Binder notes: a nanobody against a DUF6702 family protein from Rheinheimera

The binder covered a strand-rich face of the target. Basic and acidic side chains lay close together there, around a patch of aromatic and aliphatic residues, with a short loop at one edge. The target was a DUF6702 family protein from Rheinheimera, and the binder was a 116-residue nanobody. The structures were computed models, and every verdict on binding came from a predicted score for the interface, not from a measurement.

Target sequence: MRWIFAFVFSLLPLASQAHQLNAAVTTVLFNPRSGQLEIMHKFFVHDAEHALRHLRKEAGAAHQHGAVDLLQNEHNRMQFADYVTTEFELQWLFAEGTKPVSLTLLGAEVDGNNLWVYQEASPDTSAIGLKIRQNSLHQFWAKQVNLVNVEKDGKVRSLEFRKGQSWQQLLF

Starting nanobody: QVQLVESGGGLVQPGGRLRLSCAASGFTGDILEMQWYRQSPGTERELVAAIRQFPGRTDYGDSVKGRFTISRDNAKTTVYLEMNSLKPEDTATYYCSARDHIGNYWGRGTQVTVSS

In silico complex, binder last:
Amino acid sequence: MRWIFAFVFSLLPLASQAHQLNAAVTTVLFNPRSGQLEIMHKFFVHDAEHALRHLRKEAGAAHQHGAVDLLQNEHNRMQFADYVTTEFELQWLFAEGTKPVSLTLLGAEVDGNNLWVYQEASPDTSAIGLKIRQNSLHQFWAKQVNLVNVEKDGKVRSLEFRKGQSWQQLLF
Amino acid sequence: QVQLVESGGGLVQPGGRLRLSCAASGFTGDILEMQWYRQSPGTERELVAAIRQFPGRTDYGDSVKGRFTISRDNAKTTVYLEMNSLKPEDTATYYCSARDHIGNYWGRGTQVTVSS
């Protein structure tokens, strides 16, 4: 008499944890048609609303009433966009030294579940690369990942920024 | 698989109008730019119009500026080309193109013929 043991492998449903991403994507585009450096930041609306609530608390403005609704409130969108401008920096990299990129904030808009923040700059054609800092949301989420895509001459180069990572650079 | 499907081409008289559509599918990330190009036999392909995510800006070729309008649907997966005041020199195969972070993609084209 022989015993046959059927082992049933139970698959634990870990999918819900794997889909909870704190992520943002920034595109830095050298656009030959506009002649501009075009910067687009994409955040989840929920993350941006949560961050804005924390920013108001830290500034001693926690008594500000109402939701941090981004869809219908331009002031809230621009307050978050201003925060992004403090956490995102570019520098032109030269053979000897660097120079800050002068970024102009153009605005922010909600599109579906995303908040887009737009910036612009004039390109420096003598630069050999960029130094980049993207710390947005790292003060709120230790697992936040900020992807930066630099698009130039039909090529895309990517950097990831995690909490504790500051300036990184890339060459063209 | 990424797919771009053009429609709306046809035969039209000078001074007429047409509306082209291009439906995008199979993209896994953001579509950052959608474009219309055209090519006539014996010529090089030329940009007709482009629409970009940043910040919804549009560009037009000099020969179509003021006559053609590019737009996108709210889902940003379908691009349109509204063509007004059509001329015989607008006769061409019109191609849809889209760009994401990985590369550029092309449709198979739709024929527009402007003839009396």

Numbering ran sequentially along each chain, so nanobody positions do not follow an antibody scheme. In the starting model, CDR1 placed D30 against target K42 and W116, and E33 against target R33. CDR2 supplied most of the contact: R52 paired with target E38, Q53 and F54 lay over the central patch, R57 paired with target E120, and D59 with target R33. From CDR3, R99 paired with target E151, and H101 reached T27, N149 and E151. Framework K76 paired with target D111. Each candidate below was built on the running best at that point.

1. The first candidate combined the mutations D30N, Q35K and F54Y. D30 formed a salt bridge with target K42 and touched W116, Q35 made slight contact with target R33, and F54 covered E38, I39, M40, L106, Y118 and Q119. The triple mutant was predicted to bind the target far less avidly than the running best, which stayed as it was. None of the three new side chains could be placed reliably. D30N removed the charge opposite K42, a likely cost, but the three effects could not be separated.

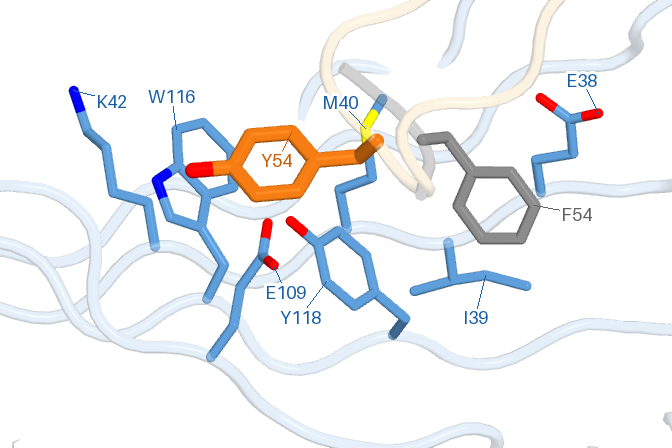
F54Y laid onto the earlier design's pose, with the old side chain in gray, the new one in orange and target residues including M40, W116 and Y118 in blue. In every panel, a dashed line is a polar contact in that particular model; the text goes by what most predictions agree on, which may be fewer bonds.

2. The next candidate carried E33Q, F54Y and H101G. E33 paired with target R33, F54 sat on the central patch, and H101 touched T27 and N149 and hydrogen-bonded to N149 and E151. Predicted log: mut=E33Q+F54Y+H101G vs ref=the running best -> far worse. The starting design was kept. The model offered no trustworthy position for the new residues. E33Q gave up the negative charge facing R33, which probably hurt, though no single mutation could be blamed.

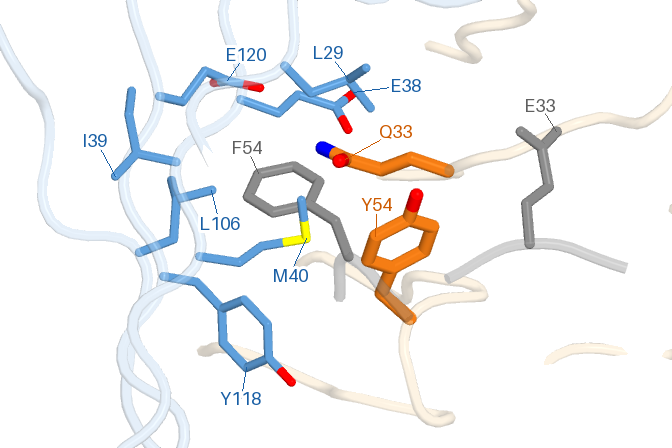
F54Y and E33Q, shown with target residues including E38, M40, L106 and Y118.

3. R99S was tested alone. R99, in CDR3, formed a salt bridge with target E151. Predicted binding to the target after R99S: greatly reduced, tentatively. The running best was unchanged. S99 had no dependable placement. A small, neutral serine offered neither the charge to pair with E151 nor much bulk to make up for it, which probably explains the loss.

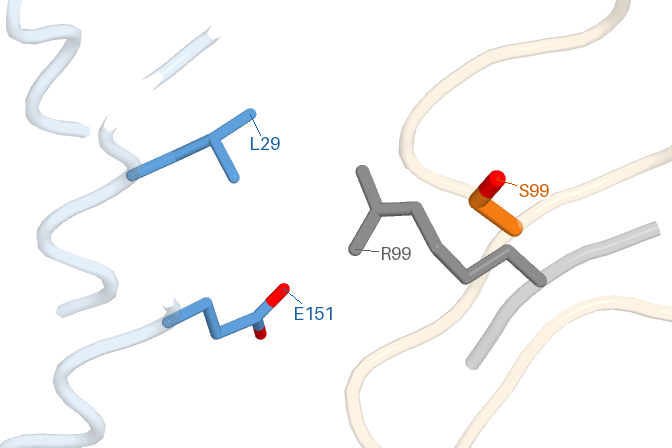
R99S, shown with target residues L29 and E151.

4. Q53R was also a single mutation. Q53, in CDR2, touched target M40 and W116 and hydrogen-bonded to Y118. The Q53R mutant was predicted to bind the target more avidly than the running best, and R53 was carried forward. The new side chain formed a salt bridge with target D111 while lying against W116 and Y118. The likely reason was the added positive charge beside an acidic residue.

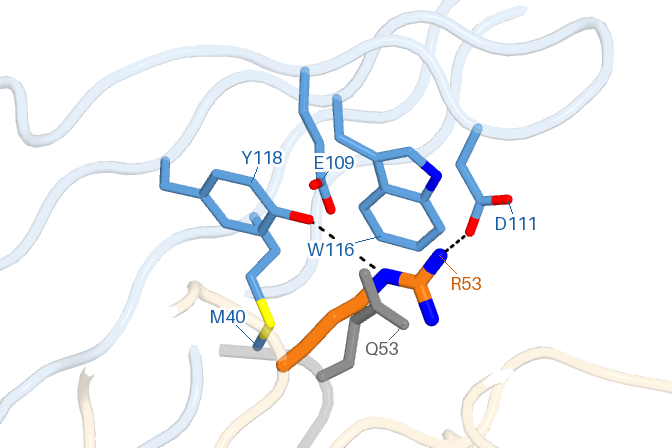
Q53R, shown with target residues including M40, D111, W116 and Y118.

5. R53Y then replaced that arginine, which paired with D111 and touched W116 and Y118. Predicted log: mut=R53Y vs ref=the running best -> far worse. R53 was retained. Y53 could not be positioned with any certainty. Tyrosine was aromatic, like its neighbors on the target, but had no positive charge for D111, and that probably counted against it.

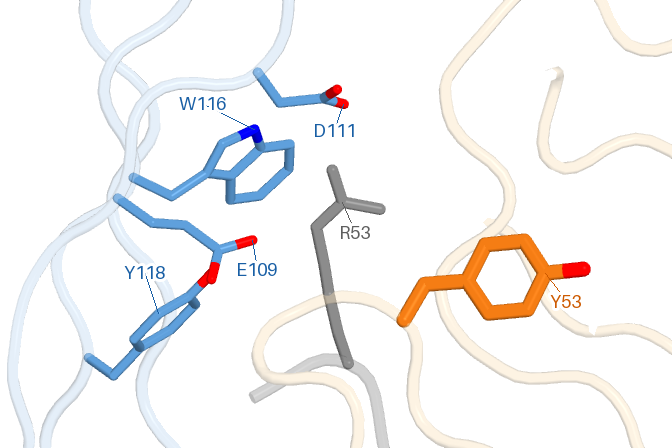
R53Y, shown with target residues E109, D111, W116 and Y118.

6. D100K changed a CDR3 residue that made only slight contact with target E151. Predicted binding to the target after D100K: greatly reduced, tentatively. D100 stayed in the running best. The lysine's position was too uncertain to interpret. Judged on charge alone, a lysine near E151 might have looked favorable, so the contacts did not explain this result.

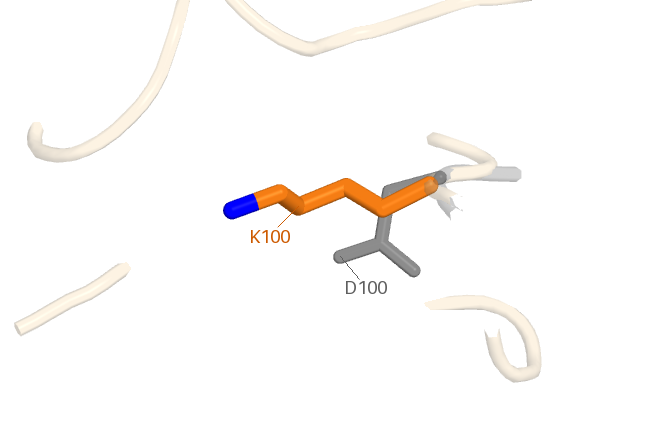
D100K, with no target residue close enough to be drawn.

7. D30F tested the CDR1 aspartate on its own. D30 paired with target K42 and also touched W116. The D30F mutant was predicted to bind the target far less avidly than the running best, so D30 was kept. F30 settled into no reliable position. Phenylalanine might have suited W116, but it could not replace the negative charge opposite K42, the probable weakness.

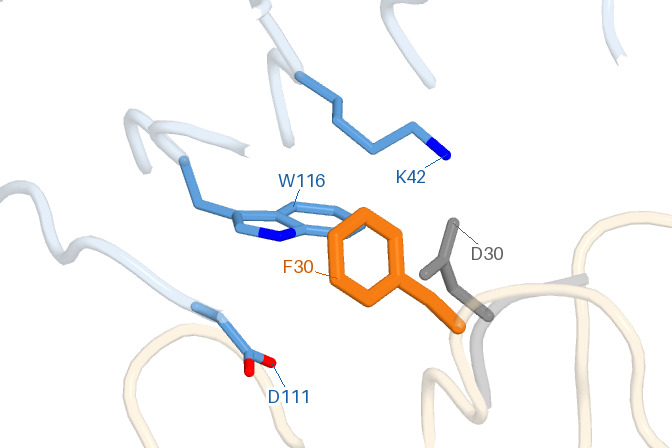
D30F laid onto the earlier design's pose, shown with target residues K42, D111 and W116.

8. This candidate joined D30S, R99F and H101R. D30 still paired with K42. R99 now sat close to the like-charged target R33, and H101 touched and hydrogen-bonded to T27. Predicted log: mut=D30S+R99F+H101R vs ref=the running best -> far worse. None of the mutations was adopted. The modelled positions of all three were unreliable. Losing the charge opposite K42 was again a plausible cost, but the shares of the other two stayed unknown.

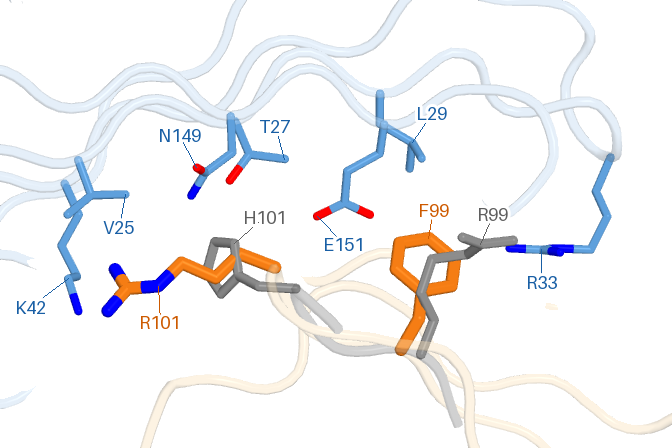
H101R and R99F, shown with target residues including T27, L29, R33 and E151.

9. R52F and R53Q were made together. R52 paired with target E38 and hydrogen-bonded to S34, while R53 paired with D111 and touched W116 and Y118. Predicted binding to the target after R52F and R53Q: greatly reduced, tentatively. Both arginines stayed. F52 lay on target R33, Q53 returned to M40, W116 and Y118, and R57 gained a salt bridge with E38. R53Q only undid the earlier mutation at that position, whose gain had been more modest than this loss, so R52F probably added a cost of its own.

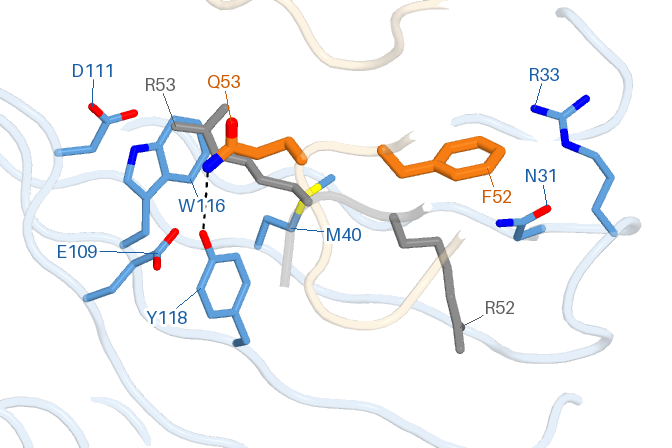
R53Q and R52F, shown with target residues including R33, M40, D111 and W116.

10. R53K kept the positive charge but changed the side chain. R53 paired with D111 and touched W116 and Y118. The R53K mutant was predicted to bind the target less avidly than the running best, a plain loss but not among the large ones. R53 remained. K53 paired with both E109 and D111 and kept W116, but its contact with Y118 was gone; F54 also reached E109. Positive charge alone did not seem to be enough here.

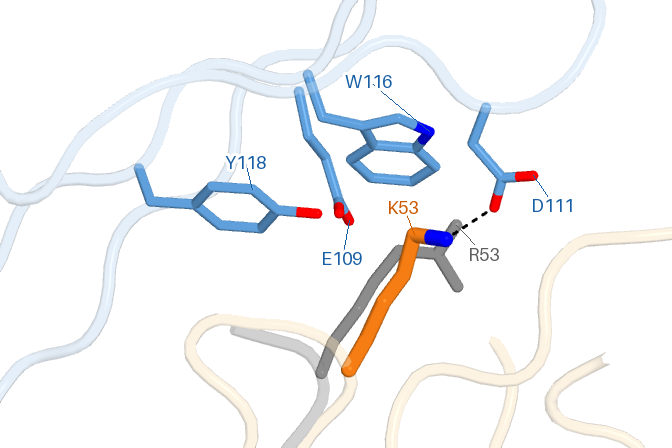
R53K, shown with target residues E109, D111, W116 and Y118.

11. R53Y returned, this time with P55V. R53 had its usual contacts with D111, W116 and Y118, and P55 made slight contact with target E109. Predicted log: mut=R53Y+P55V vs ref=the running best -> far worse. The running best did not change. Neither new residue had a credible placement. R53Y had already been costly alone, probably for want of a charge, so this pair said little about P55V.

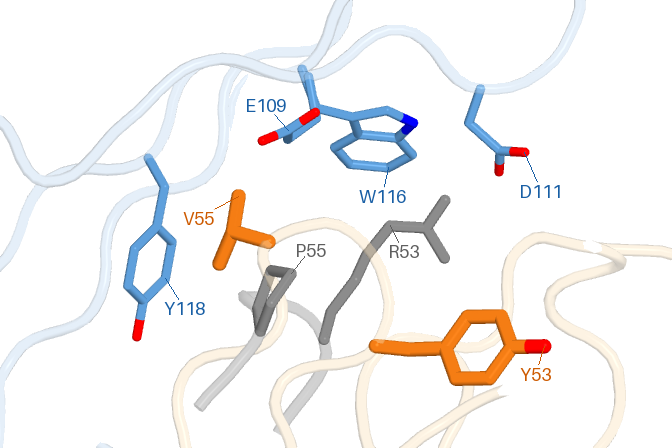
R53Y and P55V, shown with target residues E109, D111, W116 and Y118.

12. R99I and N104Y both fell in CDR3. R99 lay near the like-charged target R33, and N104 touched R33 only lightly. Predicted binding to the target after R99I and N104Y: improved, tentatively. Both were carried forward. I99 made light contact with L29, N31 and E151, and Y104 with L29, F30, N31, P32 and E151. Elsewhere, L32 gained T27 and A50 gained R33, while H101 lost its contact with T27. The broader reach of Y104 may have helped, but the pair was never split.

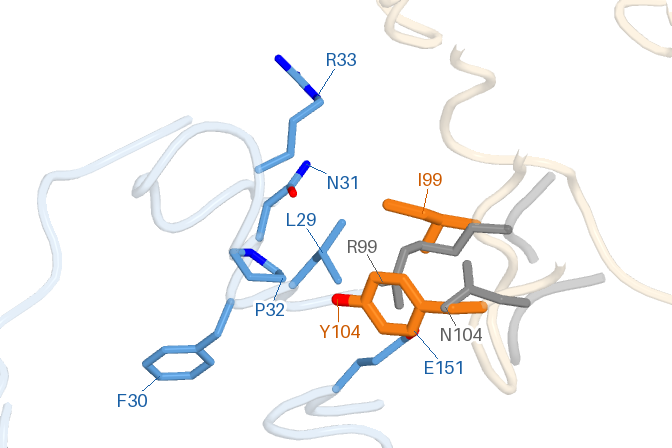
R99I and N104Y, shown with target residues including L29, N31, P32 and R33.

13. F27Q, A50G and R53K came next. F27 had no steady contact with the target, A50 touched target R33, and R53 paired with D111 beside W116 and Y118. The triple mutant was predicted to bind the target less avidly than the running best, which was retained. K53 paired with E109 and D111 and this time kept both aromatic neighbors, while G50 touched R33 more lightly. D30 lost W116, and K76 lost D111. Lysine had also fallen short when tested alone, but the contacts did not settle how much each mutation cost here.

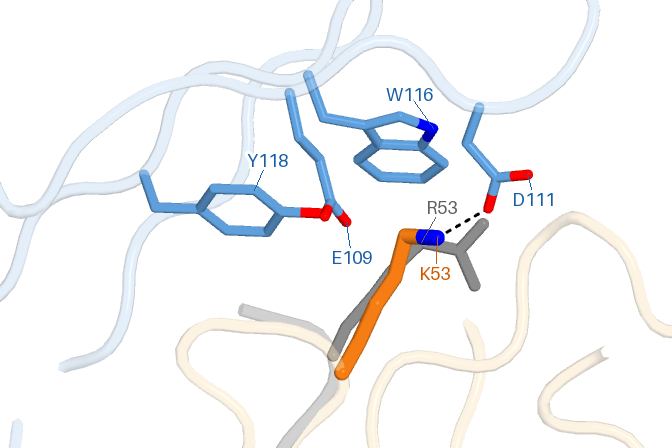
R53K, shown with target residues E109, D111, W116 and Y118.

14. R52T, D59Y and H101R were combined. R52 paired with target E38 and E120, D59 paired with target R33, and H101 hydrogen-bonded to T27. Predicted log: mut=R52T+D59Y+H101R vs ref=the running best -> far worse. All three original residues stayed. T52 had only a light touch on E38, Y59 moved onto S34, and R101 brushed V25, T27, N149, E151 and V156. Losing the salt bridges of R52 and D59 was the likeliest cause, with the shares unresolved.

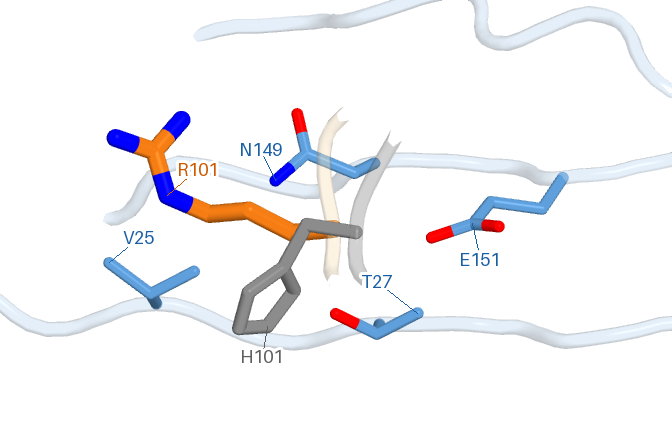
H101R, shown with target residues V25, T27, N149 and E151.

15. This candidate carried F27I, E33R and D59S. F27 made no steady contact, E33 paired with target R33 and hydrogen-bonded to N31, and D59 also paired with R33. Predicted binding to the target after F27I, E33R and D59S: greatly reduced, tentatively. Nothing was carried forward. The model was unsure where any of the new side chains went. Two acids facing target R33 were gone, one replaced by another positive charge, so repulsion was a reasonable suspect.

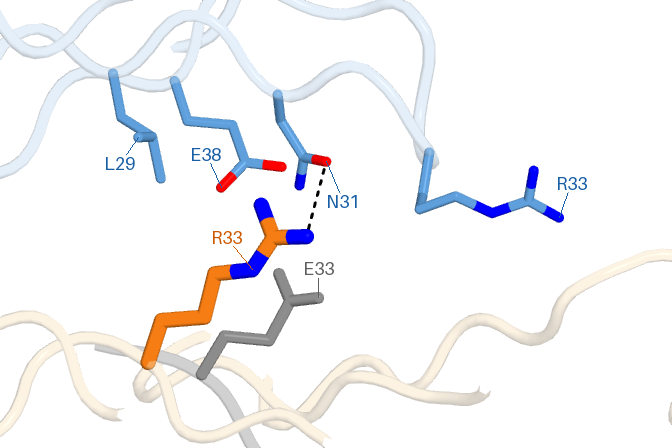
E33R, shown with target residues L29, N31, R33 and E38.

16. D30S, I99F and I102T were tried together. D30 paired with K42 and touched W116, I99 lightly touched L29, N31 and E151, and I102 lightly touched E151 and V156. The triple mutant was predicted to bind the target less avidly than the running best, which stood. S30 kept W116 but not the K42 salt bridge, F99 lay on L29, T102 had no steady contact, and R52 gained S34. The lost charge pair may have outweighed the gains, though no mutation was isolated.

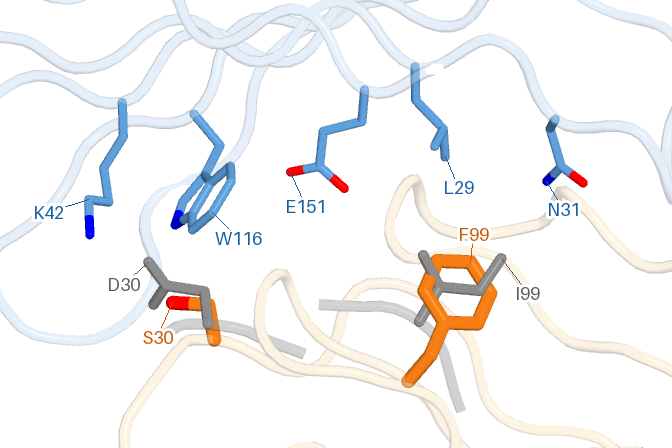
D30S and I99F, shown with target residues including L29, K42, W116 and E151.

17. F54I, P55G and I99R formed the next set. F54 lay against L106, G107 and Y118, P55 touched E109, and I99 had its light contacts with L29, N31 and E151. Predicted log: mut=F54I+P55G+I99R vs ref=the running best -> better. All three were carried forward. I54 touched E38, M40, L106 and Y118, G55 lightly met Y118, and R99 lay on L29. R52 gained S34, R57 gained E120 and D59 gained R33, while L32 lost T27 and W116. Isoleucine's fit beside M40 and L106 may have contributed, but the set was not separated.

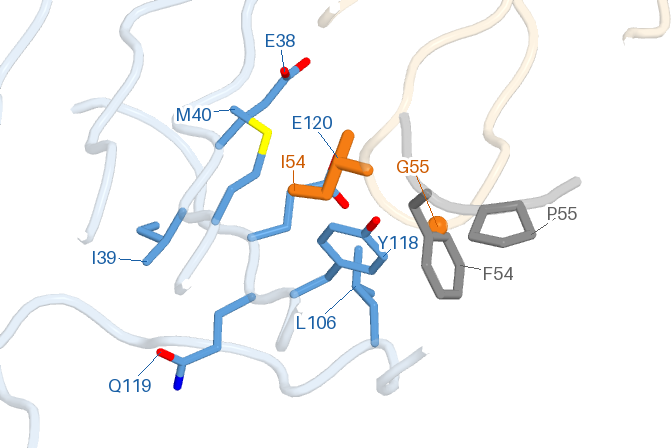
F54I and P55G, shown with target residues including E38, M40, L106 and Y118.

18. L32Y and I54Q changed CDR1 and CDR2 together. L32 touched target M40, and I54 touched E38, M40, L106 and Y118. Predicted binding to the target after L32Y and I54Q: greatly reduced, tentatively. L32 and I54 were kept. Y32 gained hydrogen bonds to T27 and E151 and still met M40, but Q54 kept only L106 and Y118. R52, R57 and H101 lost contacts with S34, E120 and T27. A polar amide probably suited the greasy patch poorly, though L32Y could not be ruled out.

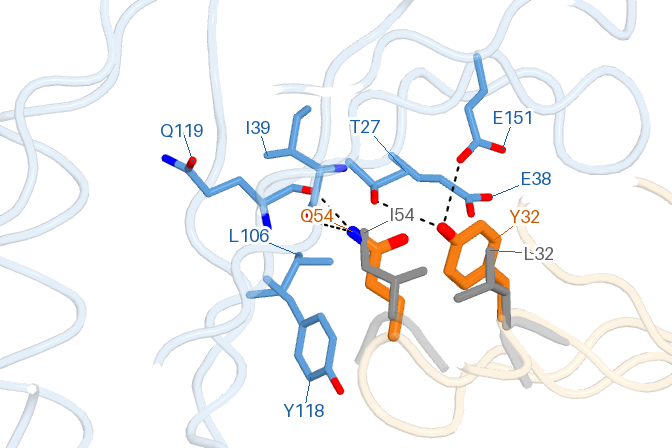
I54Q and L32Y, shown with target residues including T27, L106, Y118 and E151.

The overall best was the candidate with F54I, P55G and I99R. It differed from the start by Q53R, F54I, P55G and N104Y, with position 99 back to arginine, and was predicted to bind far better than the starting design.

Final nanobody: QVQLVESGGGLVQPGGRLRLSCAASGFTGDILEMQWYRQSPGTERELVAAIRRIGGRTDYGDSVKGRFTISRDNAKTTVYLEMNSLKPEDTATYYCSARDHIGYYWGRGTQVTVSS

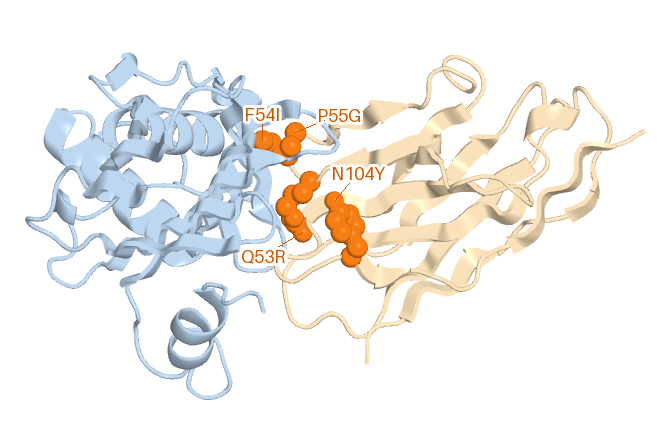
The whole final complex, with the target in pale blue, the binder in pale orange and the side chains that differ from the start as orange spheres.

What this target wanted from a binder, according to the predictions, was charge matched residue by residue around a greasy center. The clearest position was 53, where arginine was favored beside target D111, W116 and Y118. Lysine lost some predicted affinity and tyrosine lost much more, so the site appeared to want both the positive charge and arginine's particular shape. At position 30 the predictions favored an acid opposite target K42: phenylalanine alone was costly, and the sets containing asparagine or serine also fell short.

Other charged positions pointed the same way, with less certainty because their mutations came in groups. Acids at 33 and 59 faced target R33, and arginine at 52 faced E38 and E120; every set that replaced one of them was predicted to be far worse. Position 54 lay over M40, L106 and Y118, where isoleucine appeared in a better set, while tyrosine and glutamine appeared only in much worse ones. That favored a purely hydrophobic side chain, tentatively.

CDR3 gave fewer firm rules. Serine at 99 was costly alone, yet both isoleucine and arginine appeared there in improved sets. Tyrosine at 104 came with a gain it shared with R99I. Histidine at 101 was best left alone on this evidence, since every set that changed it did much worse, and D100 was worth keeping although its contacts did not show why. The predictions advised most strongly against removing a charge that already had an opposite partner on the target, and against placing a like charge in its place.